The site on the DUF2795 domain-containing protein from Cupriavidus posed a mixed chemical problem: small nonpolar patches, built largely from proline, isoleucine and alanine, lay among charged side chains and exposed loop backbone. A binder had to cover the former while accommodating the latter.

Target sequence: MTTRTKQDHGTRSQAGEQGGKSGGGEDTGMPNPIELQRALKGVDYPASRDQLLDKAREAGADASITEALEGIPDREYEDPAQVSEAVAHKR

Starting 65-residue minibinder: MSAEEIVEEAAEIIREYGSDEEADDFLEGAQIILRRAEGGEDYRERIRNLIEFVGLYVEAVLRRS

Structure prediction before any mutation:
Amino acid sequence: MTTRTKQDHGTRSQAGEQGGKSGGGEDTGMPNPIELQRALKGVDYPASRDQLLDKAREAGADASITEALEGIPDREYEDPAQVSEAVAHKR
Amino acid sequence: MSAEEIVEEAAEIIREYGSDEEADDFLEGAQIILRRAEGGEDYRERIRNLIEFVGLYVEAVLRRS
Repeated sequence: MTTRTKQDHGTRSQAGEQGGKSGGGEDTGMPNPIELQRALKGVDYPASRDQLLDKAREAGADASITEALEGIPDREYEDPAQVSEAVAHKR
Repeated sequence: MSAEEIVEEAAEIIREYGSDEEADDFLEGAQIILRRAEGGEDYRERIRNLIEFVGLYVEAVLRRS
């Protein structure tokens, strides 16, 4: 029985489907502004952090979006810019 | 250039280098911010936040392109 190589030559499963994943791995930790706005589409402002999280989960947002929203201050947000600023400030 | 014009130009960039859907999503958020800036207190702070929102979104679109 031959030992199968681990085939882990650094490709790290980079499948490269459709042009999606530009963001690479270095500056991760800040959510994609495009995906954030898409996840919060239709929110009725003003909205609390919990309402933003509920909306993002209903939209099927990635963990990067929901984890970022879990980290912002628990207060009311009056418009998308306040949400974006709070998320960016977490840096 | 006015805040409304900045939003309109950003939407054109997003439509050209991204997609119509991304531009529509951007406009929905930007219009909420713009309306609150025009009708509320703290106009300078709200406009500064609008410009940052626009810049983050446009940069994400262009970097992906």

All structures and binding effects described here, however plausible, were computed rather than measured.

Binder helix 2 initially ran from target I34, past K41 and G42, to the E78–A81 segment. Helix 3 covered target P33, I34 and A81 and formed salt bridges with target E78 and D79. The starting design served as the first lead. Below, residues belong to the binder unless assigned to the target.

Grafting G29A+I32T onto the starting design improved its predicted grip on the target. In helix 2, G29 had only grazed target Q37 and P80, whereas alanine packed against P80. T32 kept target P80 but gave up the isoleucine's contacts with target Y45 and D79, and D25 lost its backbone hydrogen bond with target Q37. The added methyl at position 29 may have filled a gap and steadied the helix, although neither substitution was tested alone. This mutant became the current lead.

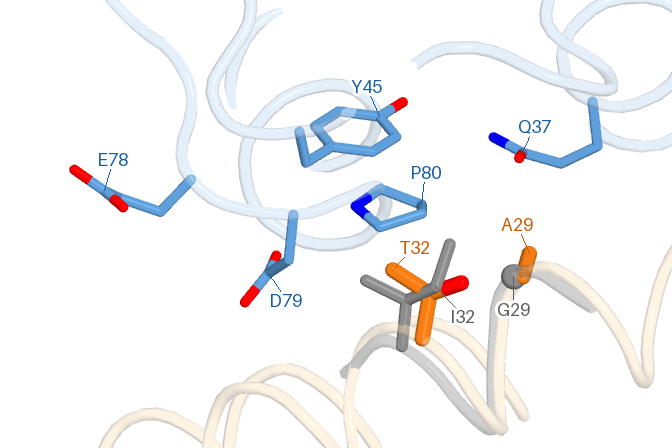
G29A+I32T near target Q37, Y45, D79 and P80, with old side chains in gray, new ones in orange and target residues in blue. Dashes in these pictures mark polar contacts in a single prediction; the description keeps to bonds found in a majority of the models.

The modelled interface of L56M+Y57Q was far worse than that of the current lead. In helix 3, M56 packed against target P33 and S84, which leucine had only brushed. Q57 kept target P33 and I34 and hydrogen-bonded to the P33 backbone, but lost the tyrosine's contact with target Q37. The binder shifted, and A60 left target I34. The new contacts apparently could not replace a broad aromatic ring.

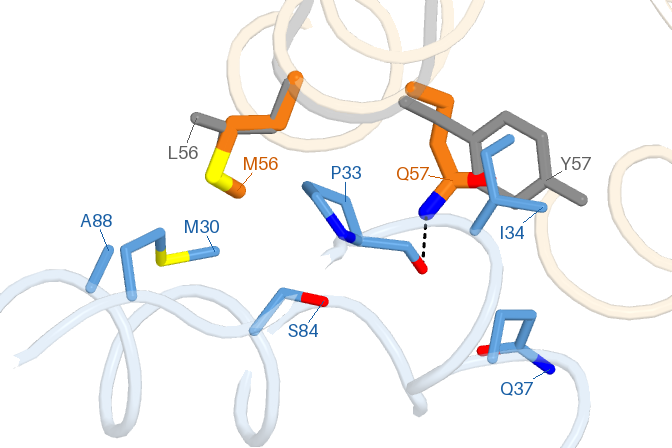
L56M+Y57Q near target P33, I34, Q37 and S84.

The E28M+R46F mutant was predicted to be a far weaker binder than the current lead, and could not be placed reliably. E28 had lain against target K41 and hydrogen-bonded to the target G42 backbone, while R46 had paired with target E78 and D79. Nonpolar replacements could supply neither polar interaction, a plausible source of the loss.

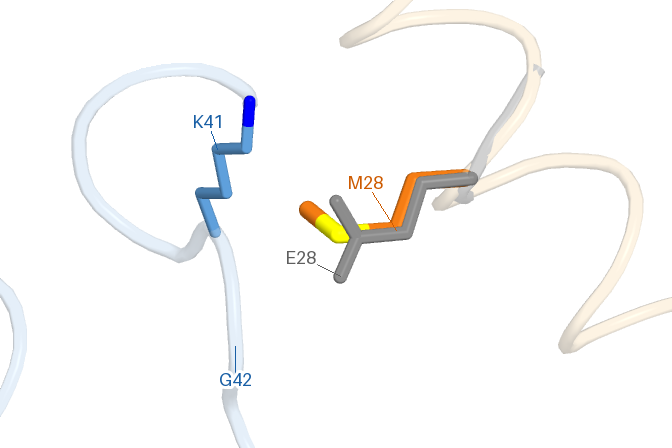
E28M beside target K41 and G42.

Upon T32S+R64Y, the complex was expected to form far less readily than with the current lead. Near the end of helix 3, Y64 rested on target N32, replacing a marginal contact with target I34. However, S32 no longer reached target P80, and R36 lost its salt bridge to target E78. The threonine methyl may have helped seat this part of helix 2.

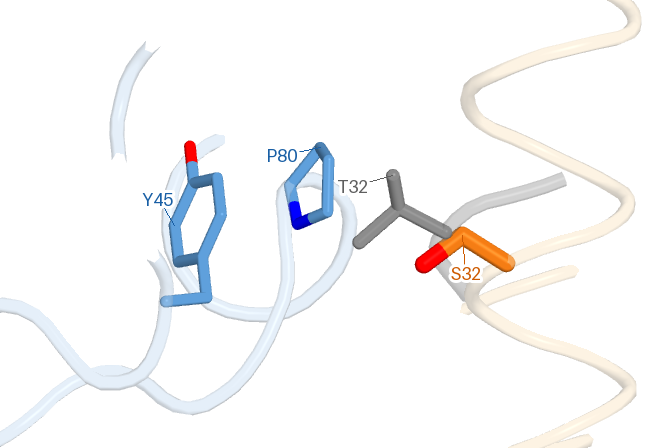
T32S beside target Y45 and P80.

Introducing D25Y+R46K into the current lead greatly loosened its predicted grip, leaving no dependable binding geometry. Tyrosine removed the charge that had paired with target K41. Lysine preserved the charge facing target E78 and D79, but lacked the branched guanidinium suited to spanning two carboxylates. Either change could have been responsible.

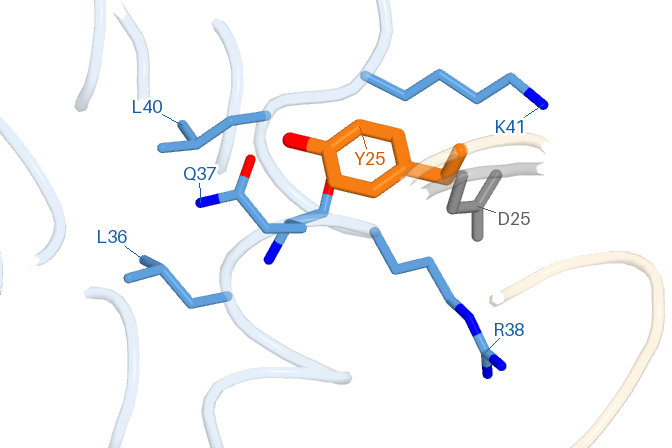
D25Y near target Q37, R38 and K41.

For E22D+E28A+R64E, the computed interface was much poorer than the current lead's, and its arrangement was uncertain. The substitutions shortened the side chain resting on target I34, removed the one engaging target K41 and G42, and reversed a charge at the fringe of target I34. Reduced reach from helix 2 was one possible cause.

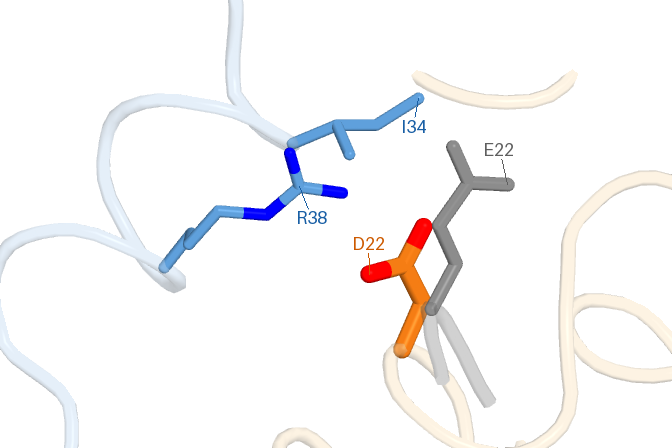
E22D beside target I34 and R38.

The N49F+L50I+Y57N mutant was modelled as a much weaker binder than the current lead, with no trustworthy placement. N49 and L50 had only skimmed target A81, whereas Y57 had covered target P33, I34 and Q37. Losing that ring offered the simplest explanation, although bulk at position 49 or branching at position 50 could also have disturbed helix 3.

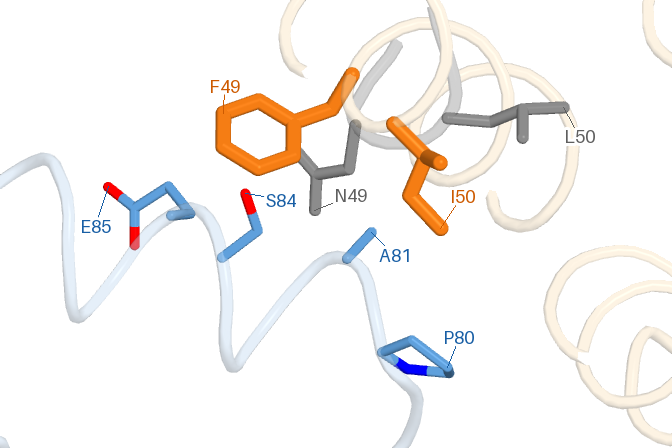
N49F+L50I near target P80, A81, S84 and E85.

With E28W+T32S, the complex was predicted to form much less readily than with the current lead. W28 lay against target K41 and G42 but lacked the glutamate's hydrogen bond to the backbone. S32 retained target P80 this time, while R36 no longer packed against target E78. A large ring seemed a poor exchange for a directional bond, though serine may have shared the blame.

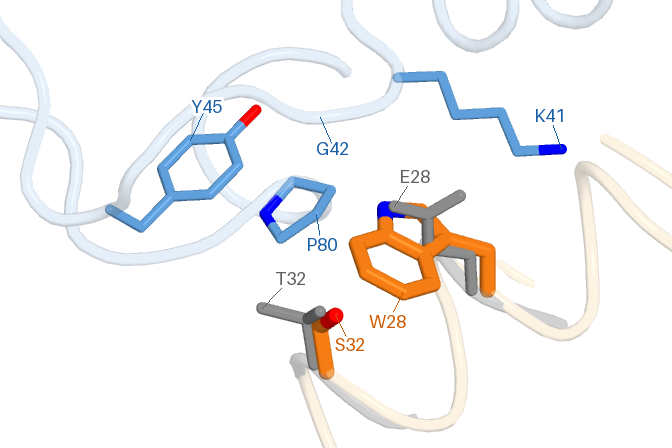
E28W+T32S near target K41, G42, Y45 and P80.

Grafting D25H+R36I onto the current lead sharply weakened its modelled hold, and no reliable complex emerged. D25 had formed a salt bridge with target K41. R36 had packed against target Y45 and E78, hydrogen-bonded to both backbones and paired with the E78 carboxylate. Helix 2 thus probably lost two polar anchors at once.

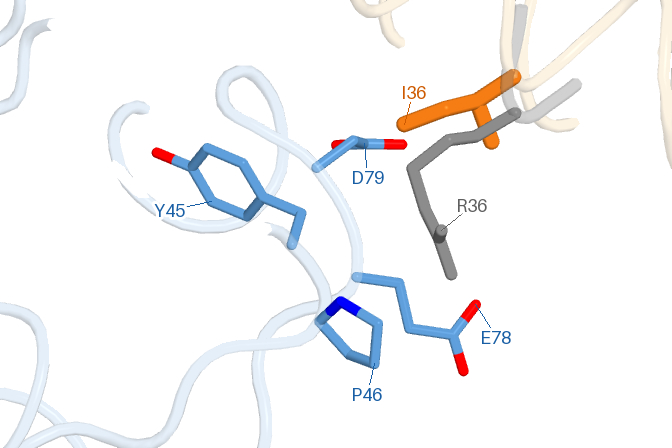
R36I near target Y45, P46, E78 and D79.

The predicted interface of E52R+L56N was better than that of the current lead. In helix 3, E52 had made no persistent target contact, whereas R52 packed against target E85 and formed a salt bridge with it. N56, like leucine, only brushed target P33 and S84, and also grazed target M30. The new charge pair was the more visible explanation, but it was not isolated. Both substitutions were carried forward.

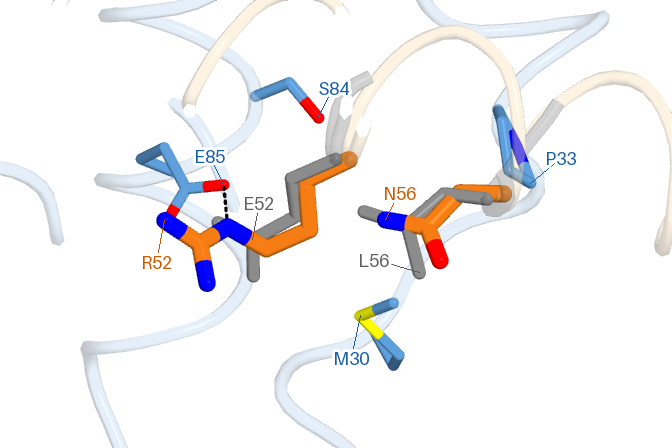
E52R+L56N near target M30, P33, S84 and E85.

The L50I+F53L+Y57A mutant was expected to bind far more weakly than the current lead, and its position was unresolved. Besides altering L50, which scarcely met the target, it removed the F53 ring from target A81 and the Y57 ring from target P33, I34 and Q37. Smaller side chains presumably left this face of helix 3 underfilled.

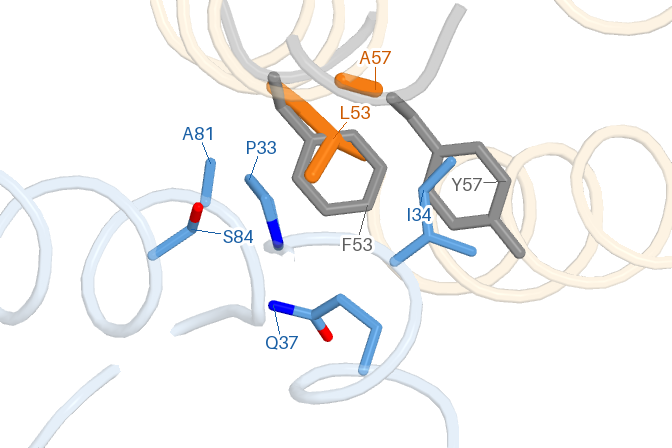
F53L+Y57A near target P33, I34, Q37 and A81.

Upon I33V+Y57I, the modelled complex formed far less readily than the current lead's. V33 preserved the contacts with target D79, P80 and A81. I57 kept target P33 and I34 but not Q37, and both A60 and V61 disengaged from target I34. New contacts from E21 and D25 to target R38, including an E21 salt bridge, apparently did not offset the poorer seating of helix 3.

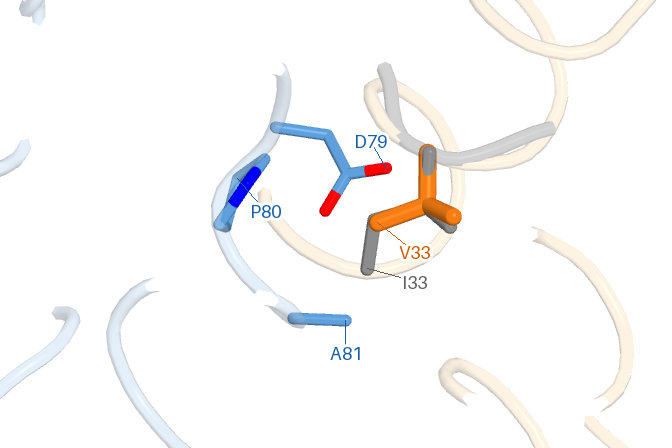
I33V beside target D79, P80 and A81.

Adding A29Q+V61L to the current lead greatly loosened its computed grip and left its orientation in doubt. A29 had by now nestled against target Q37 and P80, and V61 against target I34. Both replacements were larger, so crowding was a reasonable but unconfirmed explanation.

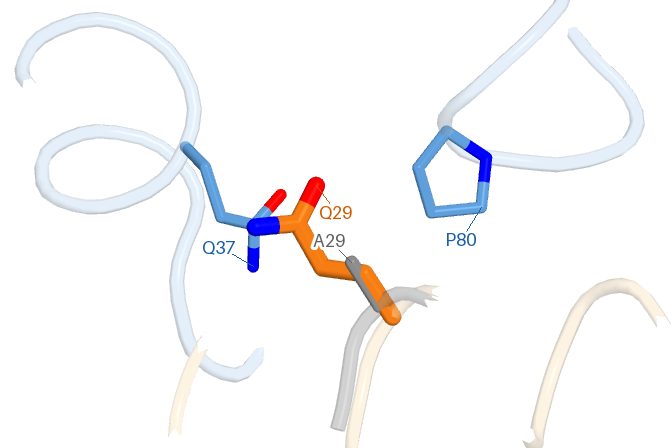
A29Q beside target Q37 and P80.

For D25R+N56I, the interface was predicted to be far worse than the current lead's, and no contacts could be assigned with confidence. R25 put a positive charge where aspartate had paired with target K41, probably turning attraction into repulsion. N56 had made only glancing contacts with target M30, P33 and S84, and the effect of replacing it could not be separated.

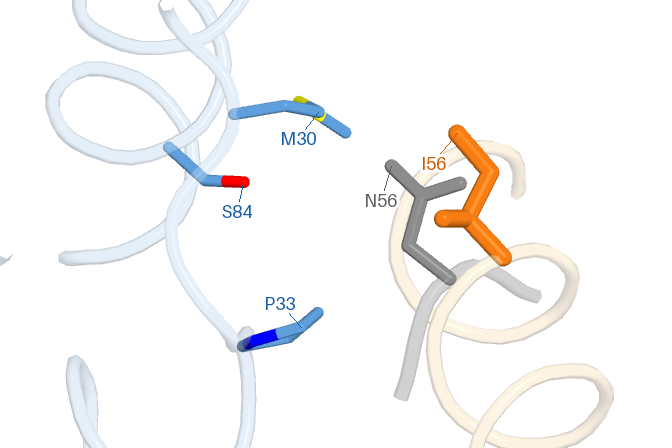
N56I near target M30, P33 and S84.

The D25L+A29E+R36V mutant was computed to be a much weaker binder than the current lead. L25 touched target Q37, R38 and K41 without the salt bridge, while E29 kept target Q37 and P80. V36 met target D79 in place of the arginine's network with target Y45 and E78. E21 gained a salt bridge to target R38 and F53 reached target Q37, but these seemingly could not repay the lost polar bonds.

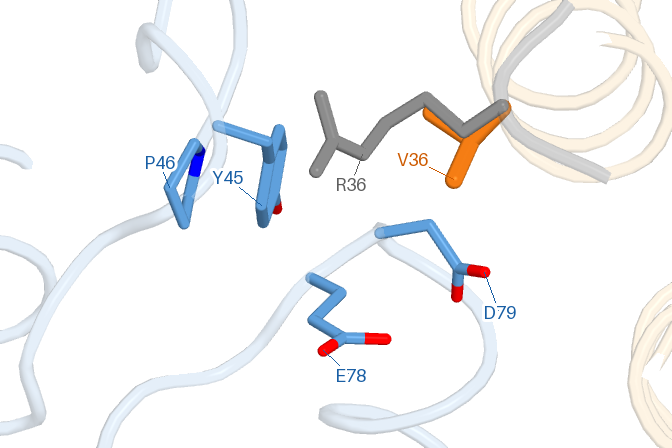
R36V near target Y45, P46, E78 and D79.

With T32L+Y57L+R64F, the complex was expected to form far less readily than with the current lead, and had no well-defined geometry. The substitutions enlarged the residue on target P80, removed the ring over target P33, I34 and Q37, and added one at the margin of target I34. Greater hydrophobicity alone did not appear to compensate for altered shape.

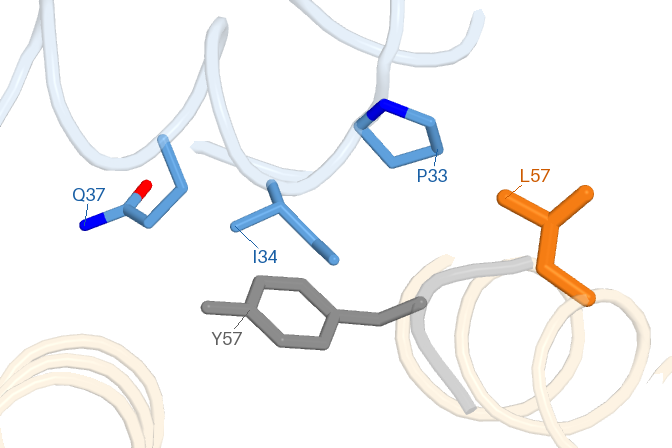
Y57L beside target P33, I34 and Q37.

Grafting D20P+N49A+Y57F onto the current lead improved its predicted grip. F57 covered target P33, I34 and Q37 as tyrosine had, suggesting that the hydroxyl was dispensable. Position 20, early in helix 2, had no stable target contact before or after, and A49 still skimmed target A81 and E85 but no longer Q82. E28 gained packing against target K41 and T32 against target Y45, while R52 kept only its salt bridge to target E85. These small changes did not clearly explain the gain. All three substitutions were retained.

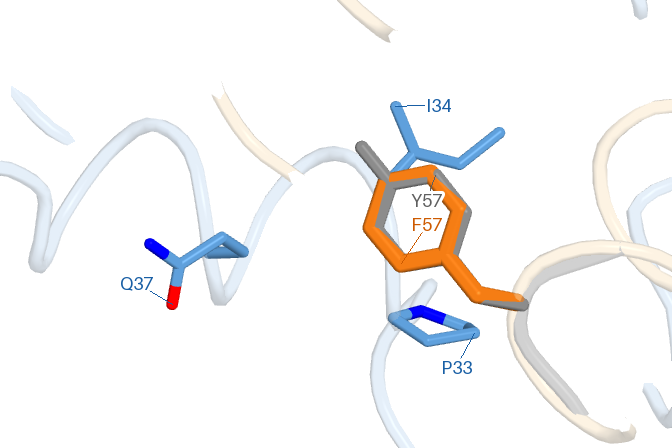
Y57F beside target P33, I34 and Q37.

The best design overall carried D20P+G29A+I32T+N49A+E52R+L56N+Y57F. Its interface was modelled with confidence and predicted to be far better than that of the starting design.

Final sequence: MSAEEIVEEAAEIIREYGSPEEADDFLEAAQTILRRAEGGEDYRERIRALIRFVGNFVEAVLRRS

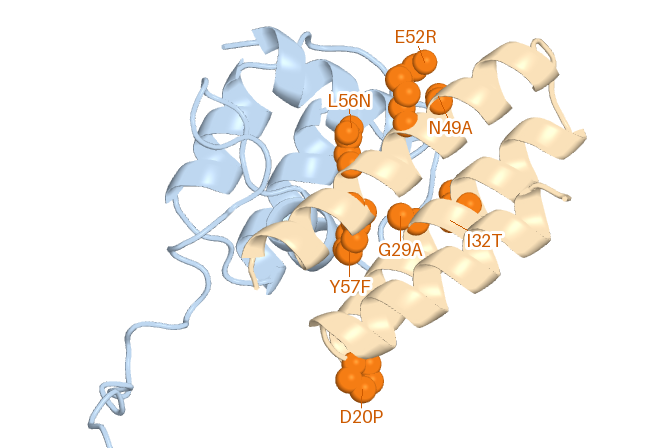
The whole final complex, with the target in pale blue, the binder in pale orange and side chains differing from the start as orange spheres.

Because every mutant combined substitutions, preferences at single positions remained inferences. The predictions favored a closely fitted center: alanine at 29 and threonine at 32 against target P80, I33 across target D79–A81, and F53 on target A81. They also favored an aromatic ring at 57 over target P33, I34 and Q37, with E22, A60 and V61 completing the cover of target I34.

Around this center, the predictions favored complementary polar groups: acidic D25 and E28 for target K41 and the G42 backbone, R36 for the backbone of target Y45 and E78, R46 for target D79, and R52 for target E85. They disfavored mutants that traded the polar groups at 25, 28, 36 or 46 for nonpolar bulk, enlarged A29, changed T32 to serine or leucine, or removed the ring at 57, even when new contacts appeared elsewhere.